Client: The target is a bacterial DUF3303 domain-containing protein: MTMRYMVIEKFKNGAGPVYERFNTHGRMMPLGLEYIDSWLTEDKTVCYQLMEAKDPDLFKAWTDKWADLVDFEIIPLATERKP

The starting design is a 94-residue minibinder: SRAERIRRLLEENRRLYEQLSKEEQIEFWSAVEAILYRFKKRITKEGRESIKAVLRAYADGEPPPEELPGLTEEQAIEILEQMKEELRELIARQ

Where do they meet?

Consultant: The site centres on a target loop containing G26, M28, M29, P30 and L31, flanked by helical residues F22 to H25, L58, A61 and K65, and by E34 on a strand. The binder lays helix 2 across it, while helix 3 reaches target L31 and E34. Every structure and binding effect here comes from computation, not measurement.

Client: Taking each step from the running best, what does the binder mutation A34I do?

Consultant: A34, on helix 2, rests against target H25. Isoleucine is expected to reduce affinity sharply. No reliable bound arrangement emerges, so I can only infer that there is too little room for a bulky hydrocarbon.

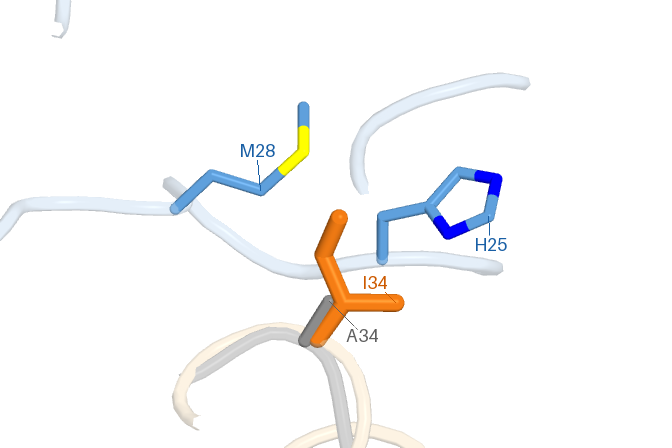
A34I overlaid on the earlier pose near target H25 and M28, with the old side chain gray, the new one orange and target residues blue. In every panel, a dashed line is a polar contact in that particular model; the discussion ignores those that don't recur across predictions.

Client: What about I26A?

Consultant: I26, also on helix 2, lies against target P30 and L58. This mutation is expected to reduce affinity. The variant cannot be placed with confidence, but alanine is probably too short to span those two nonpolar residues.

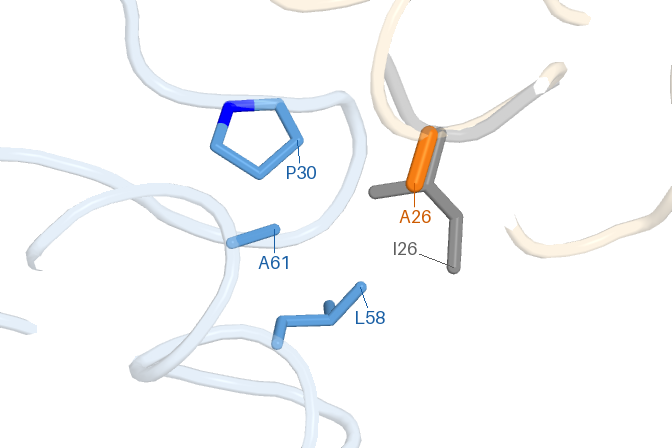
I26A overlaid on the earlier pose, with target P30, L58 and A61.

Client: And E33S, in the middle of that helix?

Consultant: E33 leans on target M28. Serine is expected to enhance affinity, and E33S enters the running best. It keeps that contact, and binder S30 now packs against M28 too. A small, neutral side chain may let the helix settle closer to the loop.

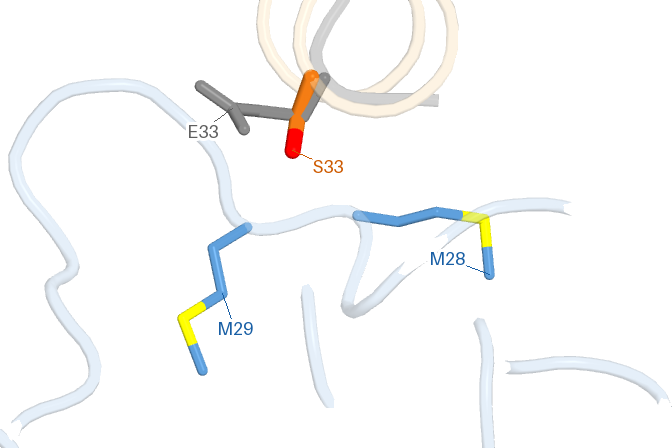
E33S beside target M28 and M29.

Client: How does E27D fare?

Consultant: In the running best, E27 on helix 2 forms a salt bridge with target K65. The change is expected to enhance affinity, so it is kept. Aspartate makes the same bridge with one less methylene, and perhaps loses less freedom of movement in doing so; the contacts alone don't explain the gain.

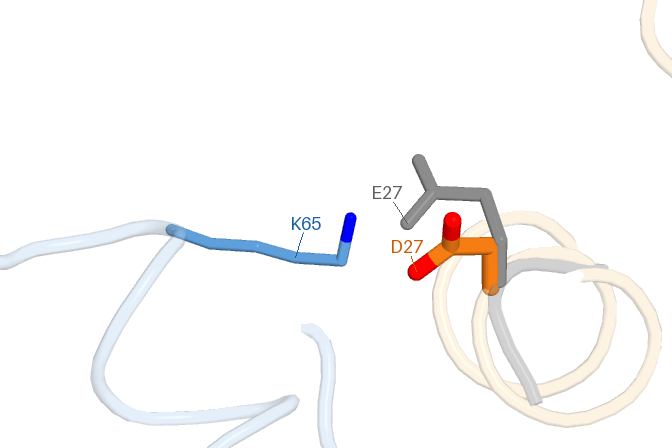
E27D beside target K65.

Client: What happens with W29H?

Consultant: W29, on helix 2, covers target P30 and L31. Histidine is expected to enhance affinity greatly and is carried forward. It touches the same pair, although binder S33 loses a hydrogen bond to the backbone of target M29. The smaller ring plausibly fits this stretch of loop more comfortably than tryptophan's double ring.

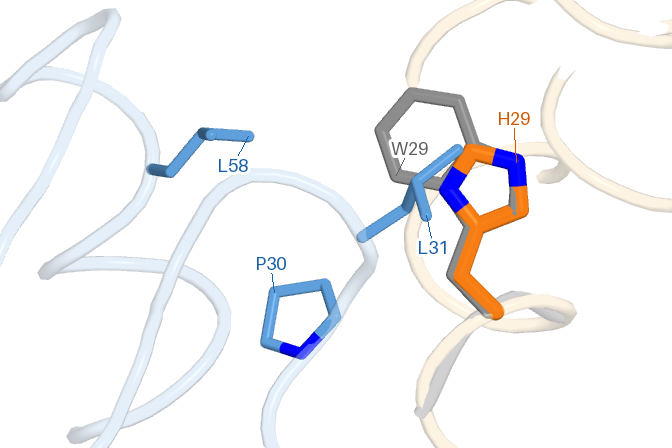
W29H with target P30, L31 and L58.

Client: Suppose I26T, R38Q and L55V come together.

Consultant: I26 contacts target P30 and L58, R38 on helix 2 grazes target T24 and H25, and L55 on helix 3 grazes target L31. Together they are expected to reduce affinity substantially. Binder Q38 and S33 gain hydrogen bonds to the backbone of target T24 and M29, respectively, but T26 loses target L58, and neither V55 nor R56 holds target L31. Lost nonpolar contact may outweigh the new bonds, though no single mutation can be blamed.

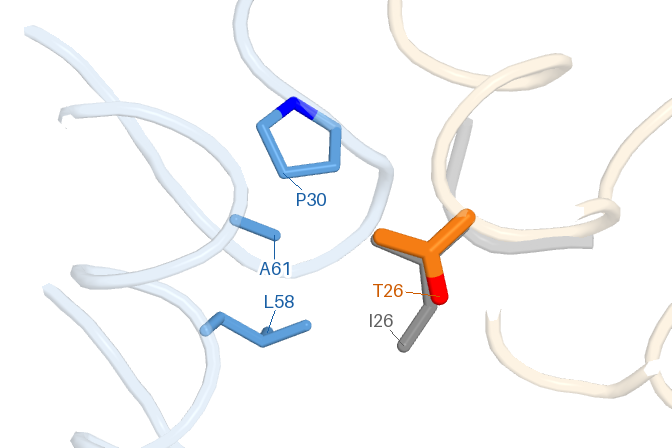
I26T with target P30, L58 and A61.

Client: What does H29M do?

Consultant: H29 sits against target P30 and L31. Methionine is expected to reduce affinity. It retains both contacts, and binder K52 reaches target L31, but S30 stops packing against target M28. A compact ring may seat the helix better than a flexible chain.

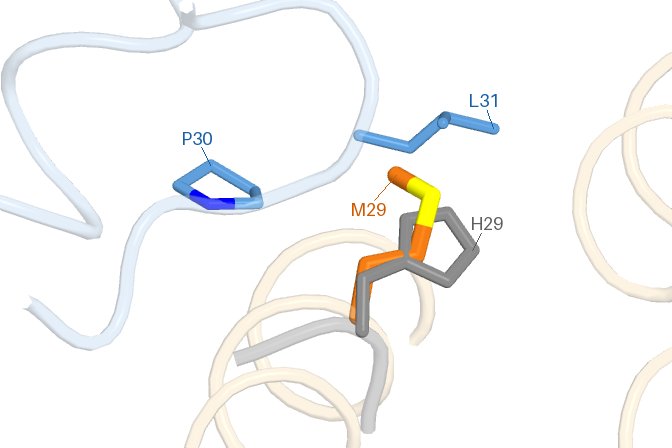
H29M beside target P30 and L31.

Client: And S33T?

Consultant: S33 touches target M28. Affinity is expected to stay about the same, so the running best keeps serine. Threonine trades that contact for a hydrogen bond to the backbone of target M29, suggesting that either small hydroxyl side chain can serve.

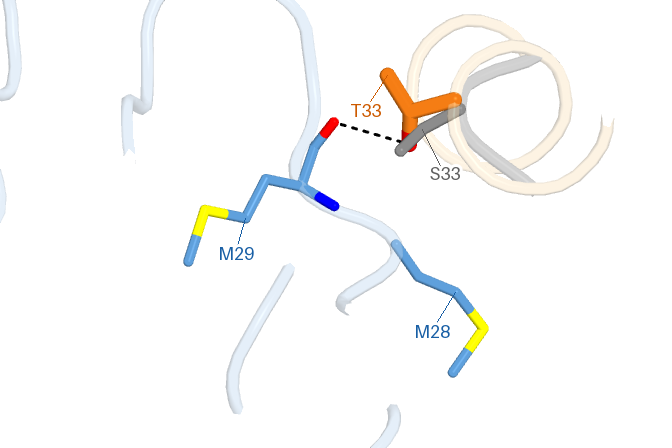
S33T beside target M28 and M29.

Client: How about S30L, on helix 2?

Consultant: S30 hydrogen-bonds to the backbone of target M28 and packs against M28 and K65. Leucine is expected to reduce affinity by a wide margin. It touches target M28, M29, P30 and K65, and binder S33 and L55 gain contacts, but the original hydrogen bond disappears. Binder I26 also leaves target P30 and L58, and D27 loses its salt bridge. The added bulk seems to pry that end of the helix away.

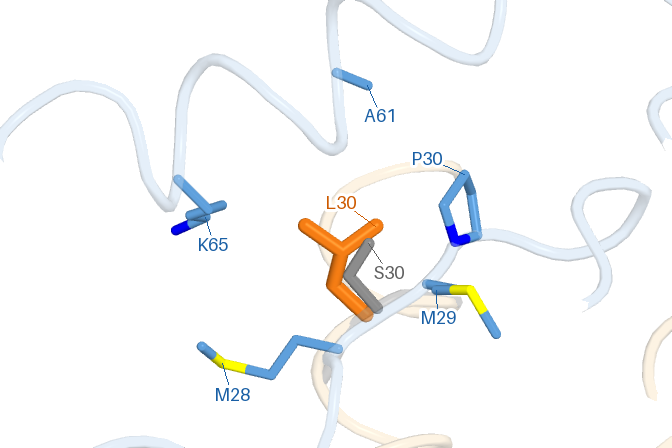
S30L among target M28, M29, P30, A61 and K65.

Client: What of the step combining Y37R, R38K and A53S?

Consultant: Y37, on helix 2, spreads over target F22 through G26. R38 brushes target T24 and H25, while A53 on helix 3 has no consistent contact. The combination is expected to reduce affinity severely, and it yields no dependable complex. Losing the broad aromatic face is a reasonable suspect, but this step doesn't isolate it.

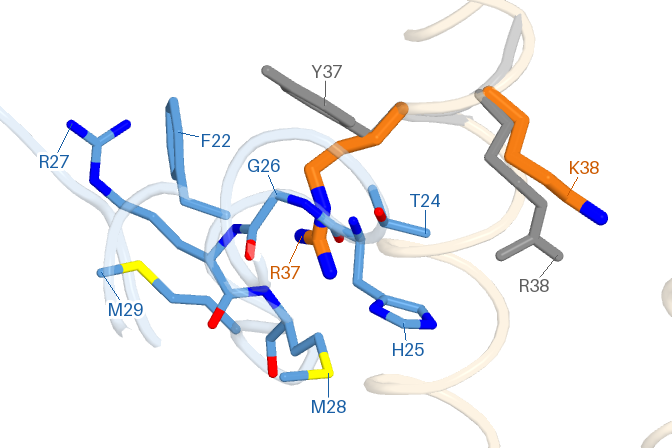
Y37R and R38K overlaid on the earlier pose, with target F22 and T24 through M29.

Client: What does I26F change?

Consultant: I26 spans target P30 and L58. With phenylalanine, a large reduction in affinity is expected. The ring contacts target D57 and L58 instead. Binder K22 and E23 form salt bridges with target D55 and K60, but E23 also nears the like-charged target D64. Meanwhile, D27 loses target K65 and Y37 loses target F22. The binder apparently shifts to accommodate the ring.

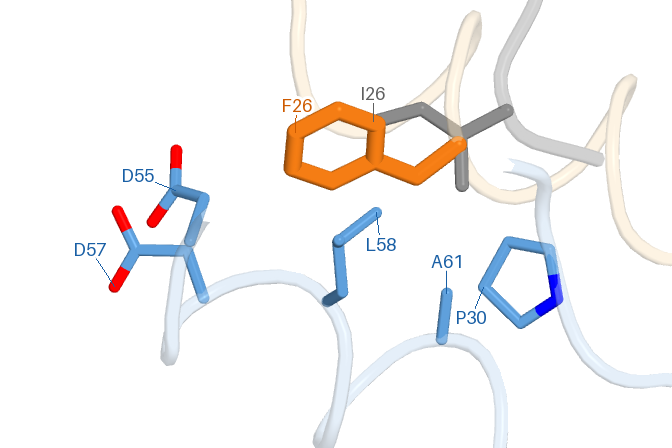
I26F with target P30, D55, D57, L58 and A61.

Client: And H29R, S33T and R38P together?

Consultant: H29 contacts target P30 and L31, S33 meets target M28, and R38 skims target T24 and H25. This set is expected to reduce affinity heavily, and its placement is uncertain. Since S33T alone is about neutral, suspicion falls on the others: proline can break a helix, and arginine may suit the nonpolar patch poorly.

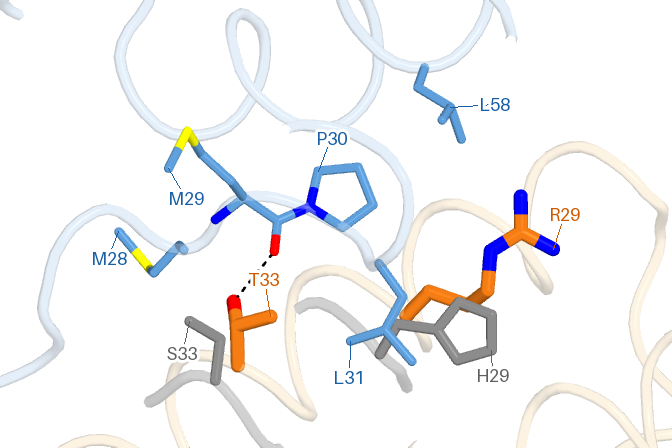
H29R and S33T with target M28 through L31 and L58.

Client: How does S33V compare?

Consultant: S33 rests on target M28. Valine is expected to reduce affinity markedly. It makes only glancing contact with target M28 and M29, while binder S30 and R56 lose their packing against target M28 and L31, respectively. Valine is shaped much like the tolerated threonine, so the hydroxyl probably matters beside the loop's polar backbone.

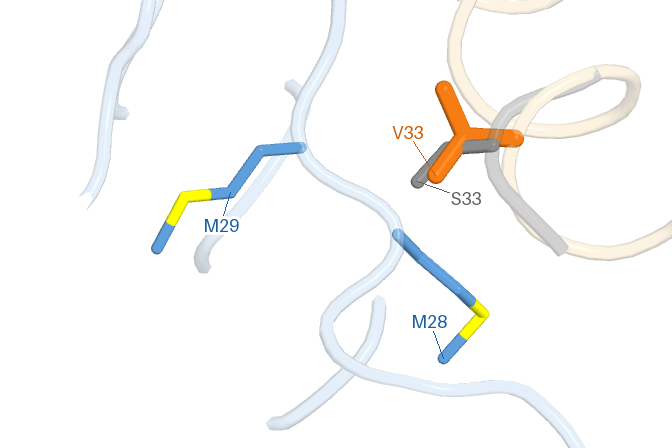
S33V beside target M28 and M29.

Client: What about S33K?

Consultant: It replaces the same serine against target M28, and is expected to reduce affinity steeply. No trustworthy binding geometry results. Like the original glutamate, lysine is long and charged, which likely suits this close approach badly.

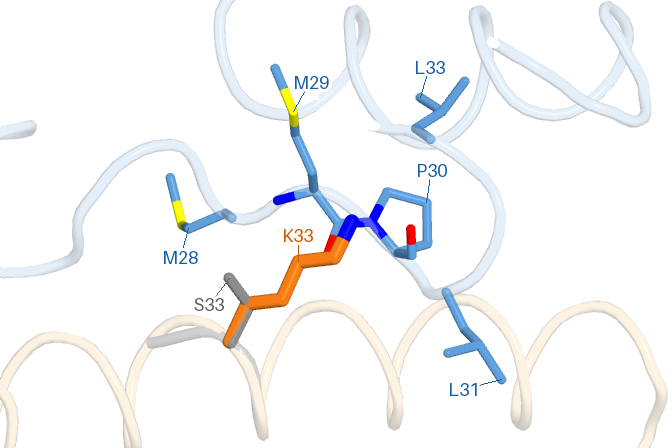
S33K overlaid on the earlier pose, with target M28 through L31 and L33.

Client: Take S30Y, S33N and Y37S as one step.

Consultant: S30 bonds to the target M28 backbone and touches target K65, S33 meets M28, and Y37 covers target F22 through G26. These mutations are expected to reduce affinity greatly. The model cannot settle on a complex; crowding at binder position 30 and loss of the ring at 37 could both contribute.

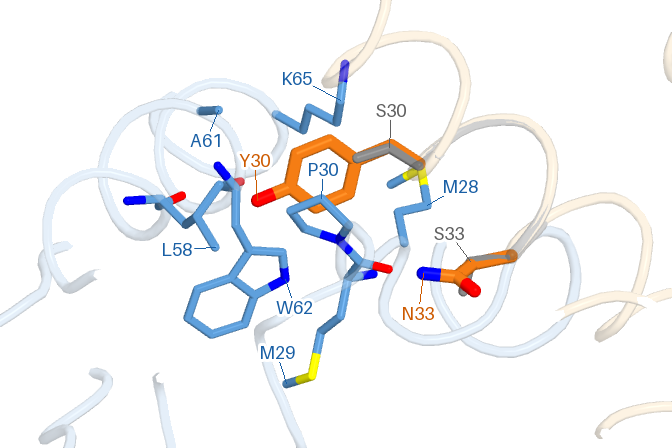
S30Y and S33N overlaid on the earlier pose, with target residues including M28, M29, P30 and K65.

Client: What about A34T, Y37F and R56L?

Consultant: A34 touches target H25, Y37 covers target F22 through G26, and R56 on helix 3 leans on target L31. The trio is expected to enhance affinity, and all three join the running best. T34 keeps its contact with H25 and adds a hydrogen bond to that residue's backbone. F37 covers the same patch as tyrosine, and L56 only brushes L31. Binder S33 and R38 also gain bonds to the backbone of target M29 and T24. The added hydrogen bonding may explain the gain, though credit can't be divided among the mutations.

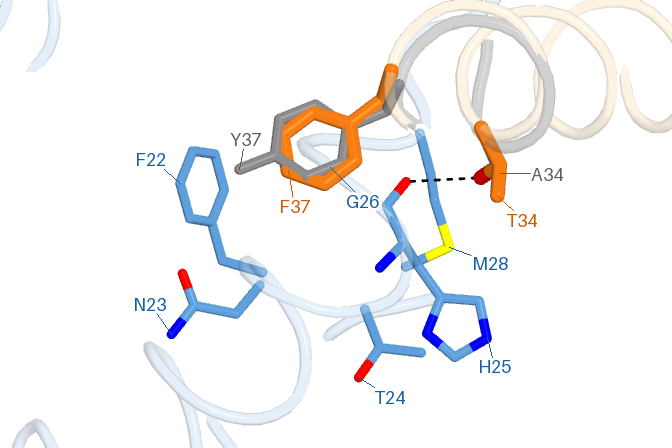
Y37F and A34T with target F22 through G26 and M28.

Client: How does L55V do alone?

Consultant: L55 lies at the fringe of target L31. Shortening it is expected to reduce affinity. Valine makes similarly faint contact, so the interface offers no clear explanation.

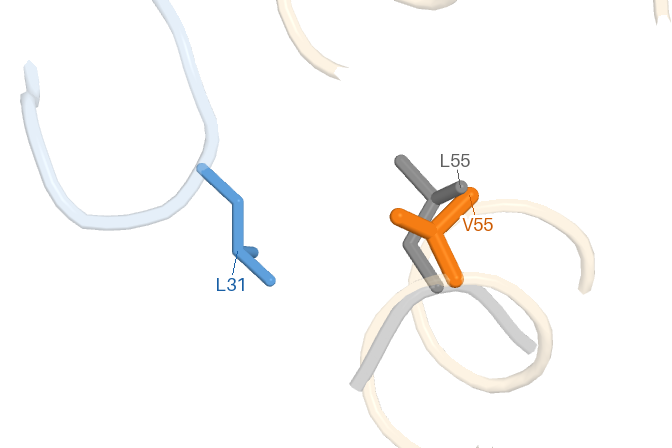
L55V beside target L31.

Client: And S30N?

Consultant: S30 still bonds to the target M28 backbone, nestled against M28 and K65. Asparagine is expected to reduce affinity strongly, with no convincing bound structure. Taken with leucine, this suggests that the space is too tight for a larger side chain, even a polar one.

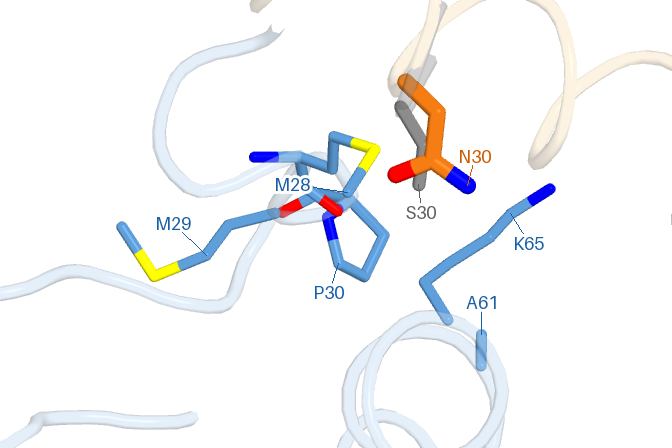
S30N among target M28, M29, P30, A61 and K65.

Client: What does D27R do?

Consultant: D27 pairs with target K65. Reversing the charge is expected to reduce affinity a great deal. Arginine finds no lasting partner, binder S33 loses its bond to target M29, and F37 loses target T24. Replacing attraction to the lysine with repulsion probably unsettles the helix along the site.

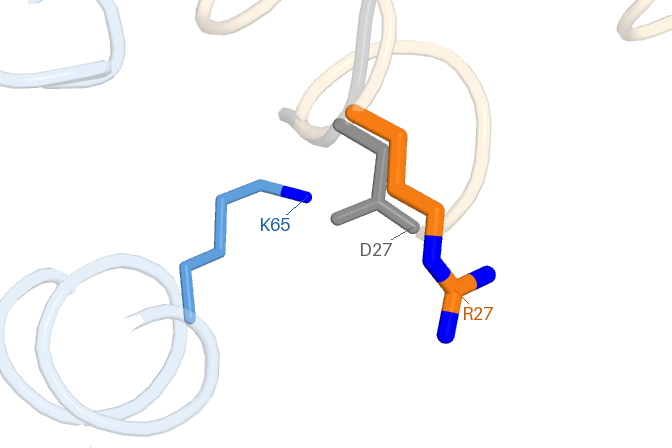
D27R beside target K65.

Client: Which design comes out best overall?

Consultant: The one carrying E27D, W29H, E33S, A34T, Y37F and R56L: SRAERIRRLLEENRRLYEQLSKEEQIDFHSAVSTILFRFKKRITKEGRESIKAVLLAYADGEPPPEELPGLTEEQAIEILEQMKEELRELIARQ

Together these mutations are expected to enhance affinity greatly over the start, and the interface is modelled with confidence.

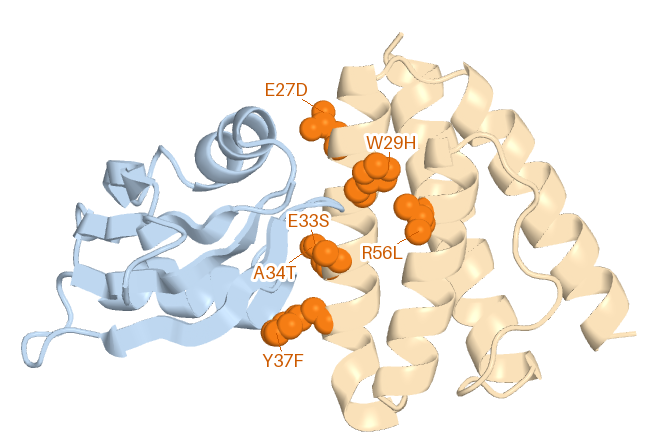
The final complex, with the target pale blue, the binder pale orange and side chains that differ from the start as orange spheres.

Client: So what does this target want from a binder?

Consultant: The predictions favor one helix lying close along the target loop. At one end, they prefer isoleucine at binder position 26 to span target P30 and L58, aspartate at 27 to pair with target K65, and histidine at 29 against target P30 and L31.

In the middle, they favor small hydroxyl side chains that bond to the target backbone: serine at 30 to M28, serine or threonine at 33 to M29, and threonine at 34 to H25. Beyond these, an aromatic ring at 37 covers target F22 through G26, and binder R38 bonds to the target T24 backbone. Support for the choices at 34, 37 and 38 comes from combined mutations, so it is less direct.

The predictions argue against enlarging binder position 30, placing charge or valine at 33, putting isoleucine at 34, making 27 positive, shrinking or enlarging 26, and shortening L55. Extra contacts from a bigger side chain bring no predicted benefit here when they cost its neighbours theirs.